Reshaping a minibinder against a Butyrivibrio DUF3226 protein

The surface this binder covers combines a protruding loop with an exposed phenylalanine, the edge of a sheet, and helices that offer both hydrophobic and charged side chains. It belongs to a DUF3226 domain-containing protein from an unclassified Butyrivibrio, and the sequence used may be just one domain of it.

Target: MNKIILCEGETDAILLSYYLGKVAGWEYCKKAPDGIAIKSNTFDQSVNWYKKDDDRLLICSVGGKDKFAEFFRSTVMRPIVDAGAFSRIALVLDRDDKEIQSIEAHASSVFKPVVTTMKNNEWIKNSYMDAYGIEQAIDALLVVIPTEHQGALETLMLDSIAENSYDEAIVKRAGEFVDEMKTVASRYINGRRKEIKAHLGVTWAVQYPEKVFKLINEQILSVKWENSEVLRKCFEQLIKI

Starting binder: MSEEMEEIVKEVVKRRSKENGLSPEQEAELYERLLSNAENYVPVNPQDKEDGFEKLREKLELGVDEFLAE

Predicted complex (target, then binder):
């Protein structure tokens, strides 16, 4: 059966592909299933296929939090409605400064009319009318990152890194440094998203000084995310996709 | 940026510029934009280097489409 995950950016996709590979056995597969034509629409999007036994997984990064509905409607909805392309769909969203119920309401609107109900960290059975007027079923999952507090992907990563007691001190000191610098560096650190990115960047600059000029995927892939209790809890339903 | 990635940018620009009859000025603008895109490219599946280049080429074609739609 075919499964699909939508996430915000390529960094999300890198973490998800690593994690699902290590914990749930998904392997990268260059070849799409026959009869499914889902491709990126812009440079900032990515689509990558994975396989596990006879199952196929598509991970899409849509290029920003405002692009989910547009990407779904323009690219994903037709394969579902016309051919029943996917049996499970998951949406991975940053929490930011919002309440879980607000995010659930937004997520439930993203996939209409295919999905009408999504709950954080719970697979919900939905039904839709296909192109032939037949009622079909699809399971839907919302994954809000982080779940337990405000933040984004970088926050989830920092929480996971800080599980190690040696690195916890580094994460704390890096956060204190960024907090001090944001009052004098408002040209560069001018918003919550940049503060969180700076926090992660300083942390990794200390952990991996030899990688300061490498691509960010090298730092991401240096961490053993599969050993994280934070990620295990956050992704406990996602790994069942 | 690697020499291999720069060659991919050059190939896409040359071919797509010819296909669309771009002026030398338009072609230079396209080249600068695609170089910038390639500099920001981060492969999702880095273990397969050839796949990374194939994905980059696909993304650059989308960059051309965006440029032409302006």
């Amino acid at each position: 059966m075919n499964k699909i995950i939508l996430c915000e950016g390529e960094t999300d996709a890198i973490l998800l592909s690593y994690y699902l590979g290590k914990v749930a056995g998904w392997e990268y597969c260059k070849k799409a299933p026959d009869g499914i034509a889902i491709k990126s629409n812009t440079f900032d999007q990515s689509v990558n296929w994975y396989k596990k036994d006879d199952d196929r997984l598509l991970i899409c990064s849509v290029g920003g939090k405002d692009k989910f509905a547009e990407f779904f409607r323009s690219t994903v909805m037709r394969p579902i409605v016309d051919a029943g392309a996917f049996s499970r769909i998951a949406l991975v969203l940053d929490r930011d400064d919002k309440e879980i119920q607000s995010i659930e309401a937004h997520a439930s609107s993203v996939f209409k009319p295919v999905v009408t109900t999504m709950k954080n960290n719970e697979w919900i059975k939905n039904s839709y009318m296909d192109a032939y007027g037949i009622e079909q079923a699809i399971d839907a999952l919302l994954v809000v990152i982080p779940t337990e507090h405000q933040g984004a992907l970088e926050t989830l990563m920092l929480d996971s890194i800080a599980e190690n007691s040696y690195d916890e001190a580094i994460v704390k000191r890096a956060g204190e440094f960024v907090d001090e610098m944001k009052t004098v560096a408002s040209r560069y650190i001018n918003g919550r998203r940049k503060e969180i990115k700076a926090h992660l960047g300083v942390t990794w600059a200390v952990q991996y000084p030899e990688k300061v000029f490498k691509l960010i995927n090298e730092q991401i892939l240096s961490v053993k995310w599969e050993n994280s209790e934070v990620l295990r809890k956050c992704f406990e339903q996602l790994i069942k996709i | 940026m690697s020499e291999e990635m720069e060659e991919i940018v050059k190939e896409v620009v040359k071919r797509r510029s010819k296909e669309n009859g771009l002026s030398p000025e338009q072609e230079a603008e396209l080249y600068e934009r695609l170089l910038s895109n390639a500099e920001n490219y981060v492969p999702v599946n880095p273990q397969d280097k050839e796949d990374g280049f194939e994905k980059l080429r696909e993304k650059l074609e989308l960059g051309v489409d965006e440029f032409l739609a302006e």

The 70-residue binder meets this surface mainly through its third helix and the loop before it. Every structure and outcome here comes from computer prediction, with no laboratory measurement behind it. Each variant is built on, and compared with, the incumbent, meaning the leading design at that moment. Substitutions always refer to the binder.

The first variant, P43L+K55N, brings a large predicted loss of affinity. In the starting binder, loop residue Pro43 makes a backbone hydrogen bond to target Asn217, and Lys55 in the third helix bonds to the backbone of target Val47. The variant cannot be placed reliably on the target. Losing proline's rigidity or lysine's reach could be responsible.

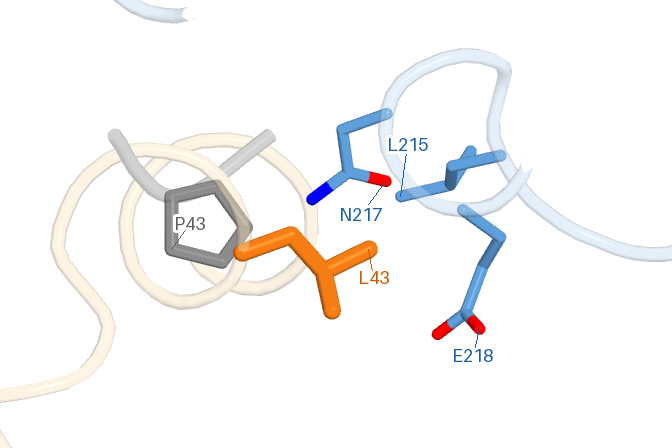
P43L near target Leu215, Asn217 and Glu218, with the old side chain in gray, the new one in orange and target residues in blue. In every panel, a dashed line is a polar contact in that particular model; the discussion ignores those that don't recur across predictions.

D48G+D51N is expected to reduce affinity sharply. The binder's Asp48, in the loop, forms a salt bridge with target Lys30, while its Asp51, in the third helix, rests against that lysine and hydrogen-bonds to target Tyr28. No dependable complex emerges, plausibly because both substitutions strip negative charge from beside the lysine.

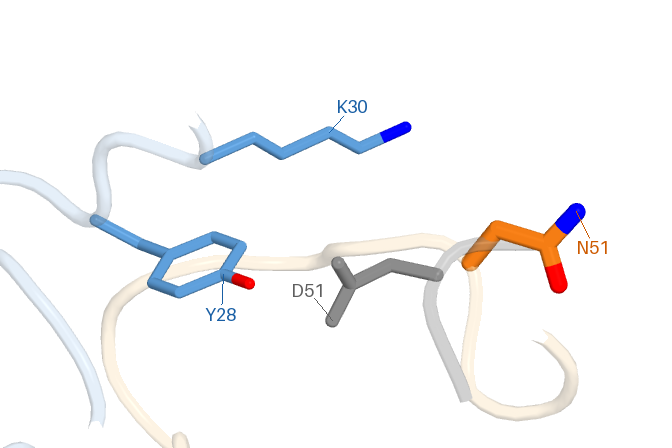
D51N beside target Tyr28 and Lys30, with the variant laid onto the earlier design's pose.

With N37L+Y41A, the predicted loss is severe. Binder Asn37, in the second helix, lies against target Phe43, and the binder's loop residue Tyr41 only grazes target Phe43 and Leu215. Such modest contacts do not explain why the modelled binding mode becomes uncertain, though the tyrosine might support the binder's own shape.

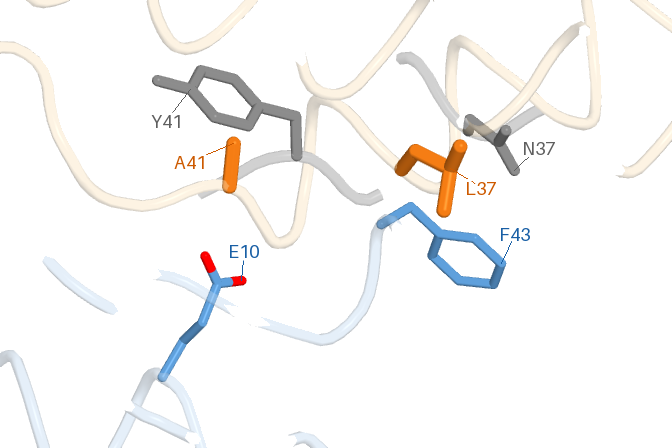
N37L+Y41A with target Glu10 and Phe43.

N45T+G63A is expected to enhance affinity and becomes the incumbent. In the binder loop, Asn45 hydrogen-bonds to target Asn48 and Tyr50; Thr45 gives up those bonds and sits against target Tyr28 and Asn48. Ala63, in the third helix, brushes target Phe43, where glycine made no steady contact.

The neighbors adjust too. Binder Val44 reaches target Glu10, Gln47 meets target Tyr28, and Lys55 bonds to target Asn48, while binder Pro46 leaves target Leu221 and Asp51 loosens from target Tyr28. Branched threonine may settle the loop and alanine may steady the helix, but their contributions cannot be separated.

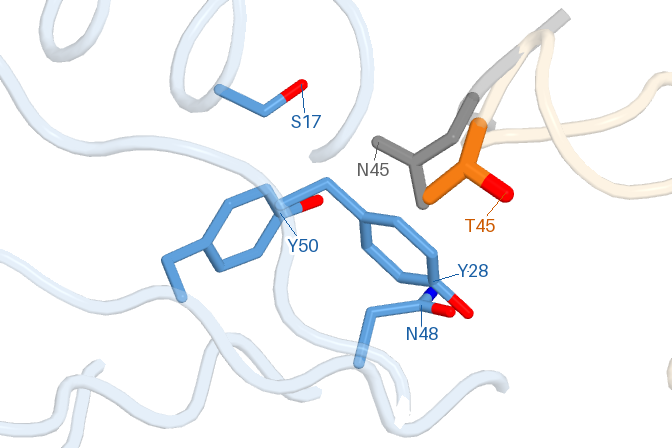
N45T among target Ser17, Tyr28, Asn48 and Tyr50.

Next comes N37I+L62T, a large predicted loss. Binder Asn37 touches target Phe43, and Leu62, in the third helix, covers target Ser40, Asn41 and Thr42. The variant has no trustworthy placement. Threonine would cover less of that target loop, and both new residues branch close to the backbone, which helices tend to disfavor.

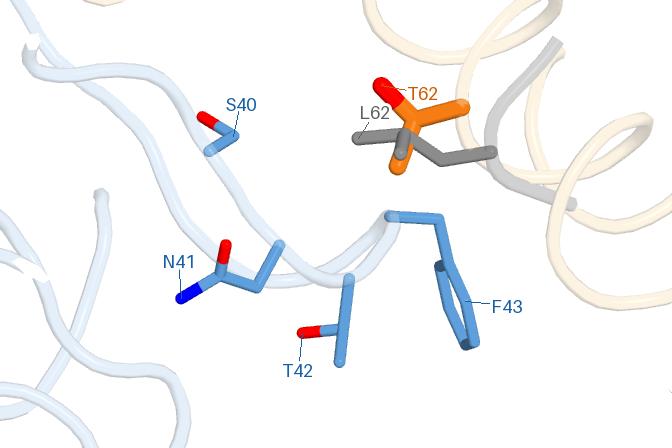
L62T beside target Ser40, Asn41, Thr42 and Phe43.

V42R+T45E is expected to reduce affinity. In the binder loop, Val42 lies against target Ile216 and Asn217, whereas arginine shifts to Leu215 and Ile216. Glu45 hydrogen-bonds to target Ser17 and Tyr50, and the binder's earlier Pro46 and Asp51 contacts return, but those newly made by Val44 and Gln47 disappear. Extra hydrogen bonds may not repay the cost of taking long, charged side chains out of water.

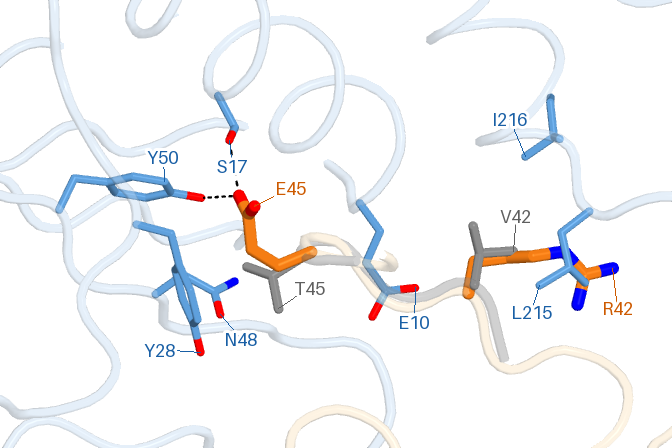
V42R+T45E with target Ser17, Tyr28, Tyr50, Leu215 and Ile216 among the surrounding residues.

Predicted affinity falls steeply with D51A+E54H. Binder Asp51 now touches target Tyr28 and Lys30 only lightly, but Glu54, a turn along the helix, forms a salt bridge with Lys30. The variant yields no convincing complex. As with D48G+D51N, this suggests that the lysine needs acidic partners.

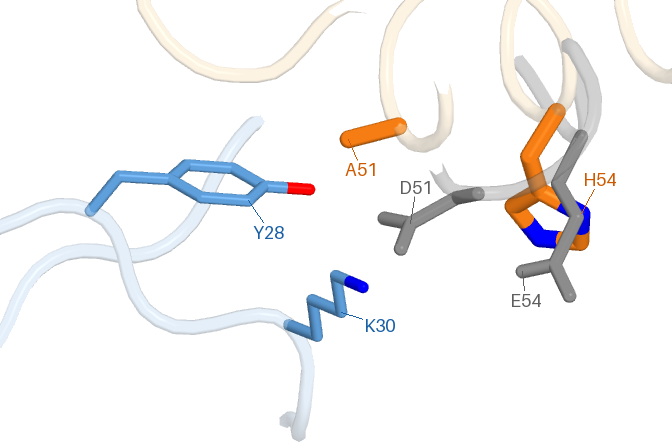
D51A+E54H near target Tyr28 and Lys30.

Y41F+E54D gives a predicted loss. Binder Phe41 skims target Leu215 just as tyrosine does, and Asp54 keeps the salt bridge to target Lys30, although binder Thr45 slips off target Asn48. The contacts say little about why; the missing hydroxyl or the shorter acid could matter.

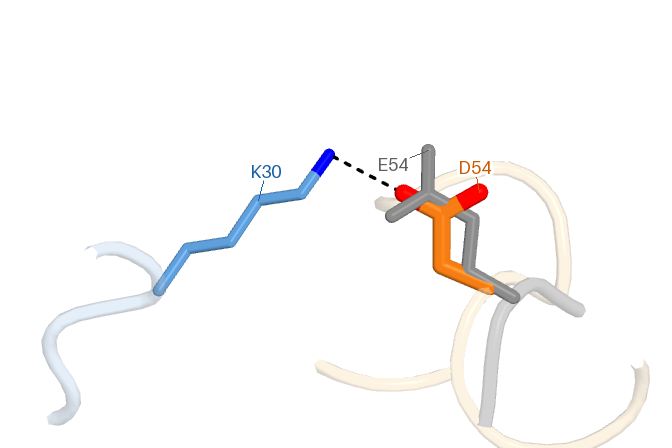
E54D opposite target Lys30.

Y41F+K55N is also expected to reduce affinity. Binder Phe41 stays marginal, near target Phe43 and Leu215. Asn55 retains lysine's hydrogen bond to target Asn48 but loses the one to the backbone of target Val47, probably for lack of length. Because Y41F appears in both this variant and the previous one, it could account for either result.

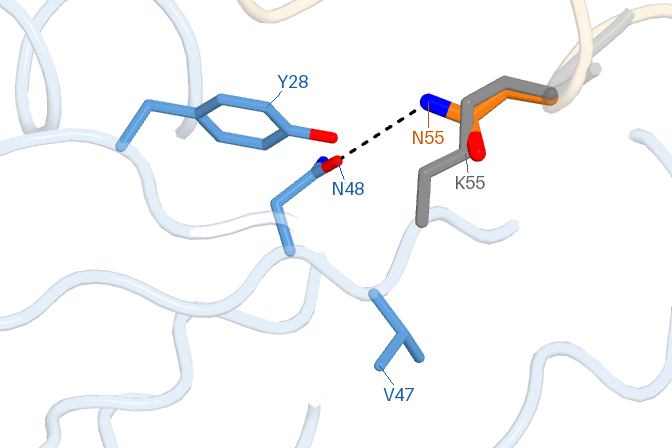
K55N with target Tyr28, Val47 and Asn48.

For V44F+L68F, the outcome is a predicted loss. Binder Val44 fits against target Glu10, Ala13 and Ile14. Phenylalanine keeps only Ile14 of these and turns toward target Tyr50, while binder Thr45 loses target Asn48. New contacts from binder Val42 to target Ile14 and Glu66 to target Thr42 apparently do not compensate. Position 68, in the third helix, has no steady target contact either way, so an oversized ring at 44 is the likelier cause.

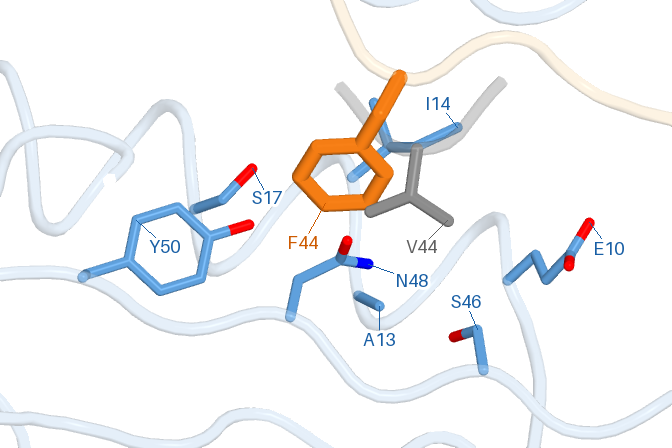
V44F near target Glu10, Ala13, Ile14 and Tyr50.

N37M+L62Y is expected to reduce affinity. Binder Met37 still meets target Phe43. Tyr62 hydrogen-bonds to the backbone of target Asn41 but gives up leucine's contact with target Ser40. Binder Tyr41 and Leu56 move onto target Phe43, while Lys55 loses its bond to target Asn48. The bulkier residues may nudge the helix out of its preferred position.

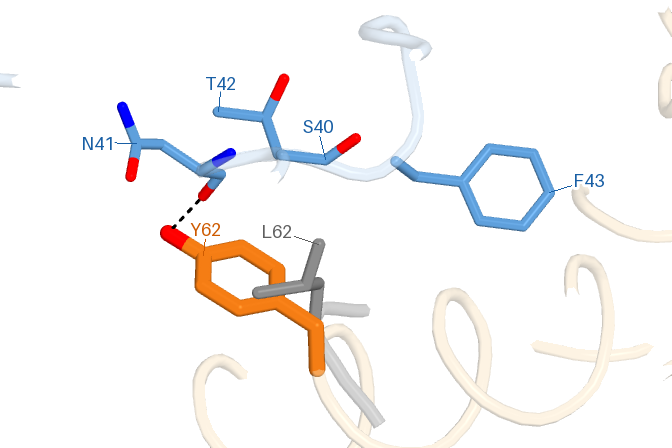
L62Y against target Ser40, Asn41, Thr42 and Phe43.

A large predicted loss follows K59D+L60A, both in the third helix. Binder Lys59 forms a salt bridge with target Glu10, hydrogen-bonds to the backbone of target Phe43 and Gln45, and lies against Phe43; Leu60 merely brushes that residue. The variant's position on the target is unresolved. Aspartate cannot donate those bonds and should repel the glutamate, making K59D the main suspect.

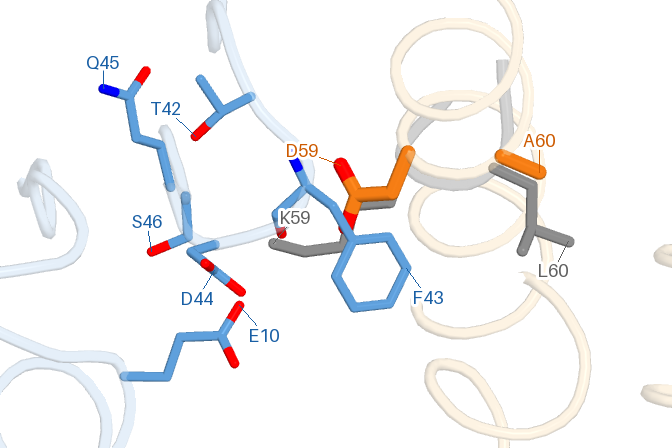
K59D+L60A near target Glu10, Phe43 and Gln45, with the variant laid onto the earlier design's pose.

Q26R+N37K earns a predicted gain and takes over as the incumbent. Both positions lie in the binder's second helix. Arg26, like glutamine, makes no steady target contact, and Lys37 touches target Phe43 as asparagine does. The contacts leave the gain unexplained, though lysine suits helices better than asparagine and can lay its carbon chain along a ring while its charge stays in water.

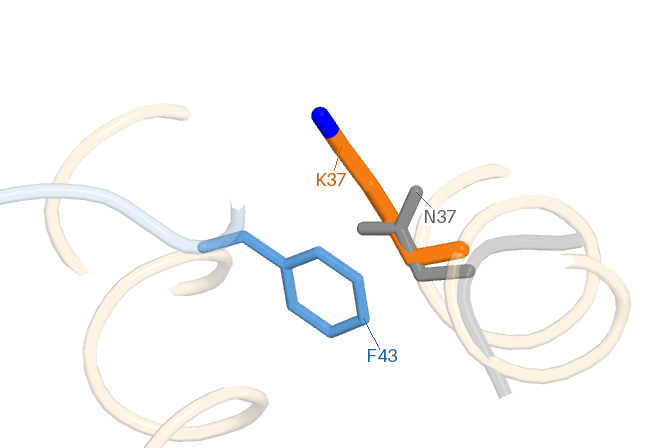
N37K next to target Phe43.

K55F+L60E is expected to reduce affinity greatly. Phenylalanine cannot replace binder Lys55's hydrogen bonds to target Val47 and Asn48, and Glu60 puts a charge where leucine brushes target Phe43. Either could explain why no credible binding mode remains.

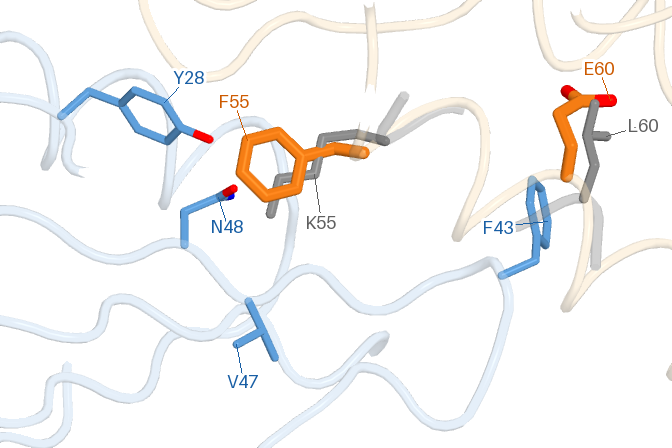
K55F+L60E with target Tyr28, Phe43, Val47 and Asn48.

M5E+Q47M is expected to enhance affinity, and both substitutions enter the incumbent. Position 5, in the binder's first helix, has no steady target contact before or after. In the loop, Met47 takes glutamine's place against target Tyr28. Binder Val42 adds target Leu215, and Thr45 trades target Asn48 for contact and a hydrogen bond with Tyr50, while binder Pro43 loses its bond to target Asn217. Methionine's affinity for aromatic rings is a plausible explanation, although M5E could help indirectly.

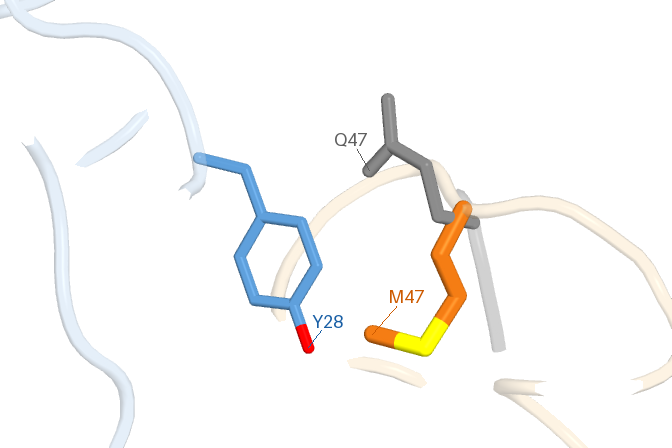
Q47M against target Tyr28.

K37I+L60A produces a predicted loss. Binder Ile37 keeps the contact with target Phe43, but Ala60 no longer reaches it. Binder Leu62 and Glu66 close in on that residue, and Lys59 loses its bond to the backbone of target Gln45. Perhaps leucine helps position the third helix, or isoleucine fits poorly in the second.

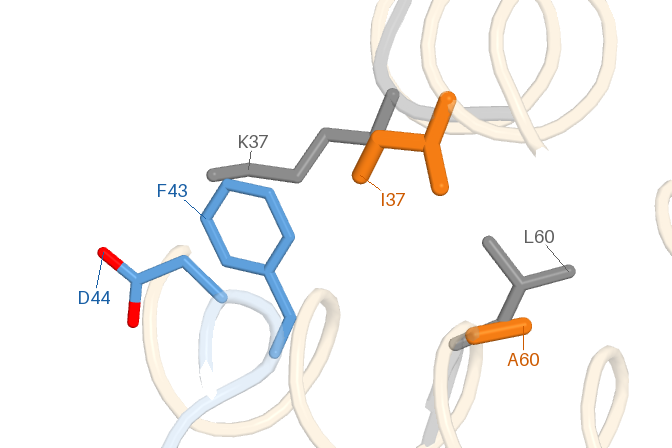
K37I+L60A near target Phe43 and Asp44.

The best design overall carries M5E+Q26R+N37K+N45T+Q47M+G63A. It shows a large predicted gain in affinity over the start, and its interface is modelled with confidence.

Final binder: MSEEEEEIVKEVVKRRSKENGLSPEREAELYERLLSKAENYVPVTPMDKEDGFEKLREKLELAVDEFLAE

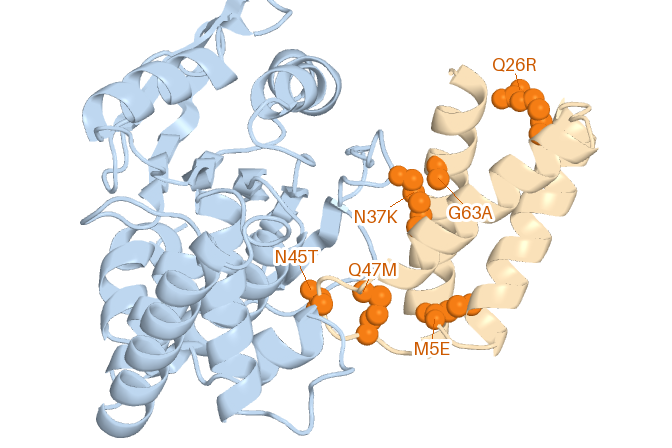
The whole final complex, with the target in pale blue, the binder in pale orange and side chains that differ from the start as orange spheres.

What does this target want? Since the substitutions come in pairs, preferences at single positions are inferences. On the binder's third helix, the predictions favor long, positive hydrogen-bond donors: Lys59 for target Glu10 and the backbone of Phe43 and Gln45, and Lys55 for target Val47 and Asn48. They favor acids at binder positions 51 and 54, facing target Lys30, and a medium-sized leucine at 62 over target Ser40 to Thr42. Around target Phe43, the favored binder residues are Lys37, Leu60, Ala63 and Glu66, the last bonding to its backbone.

In the binder loop, the predictions favor compact side chains: Val42 against target Leu215 to Asn217, Val44 against target Glu10, Ala13 and Ile14, and Thr45 bonding to target Ser17 and Tyr50. Binder Pro46 covers target Leu221, and flexible, nonpolar Met47 covers target Tyr28. The predictions weigh against neutralizing the acids, replacing either third-helix lysine, putting aromatic rings at 44 or 62, or charging 42 and 45. Variants that alter binder Tyr41 or Pro43, or place a hydrophobic residue at 37, also all show predicted losses.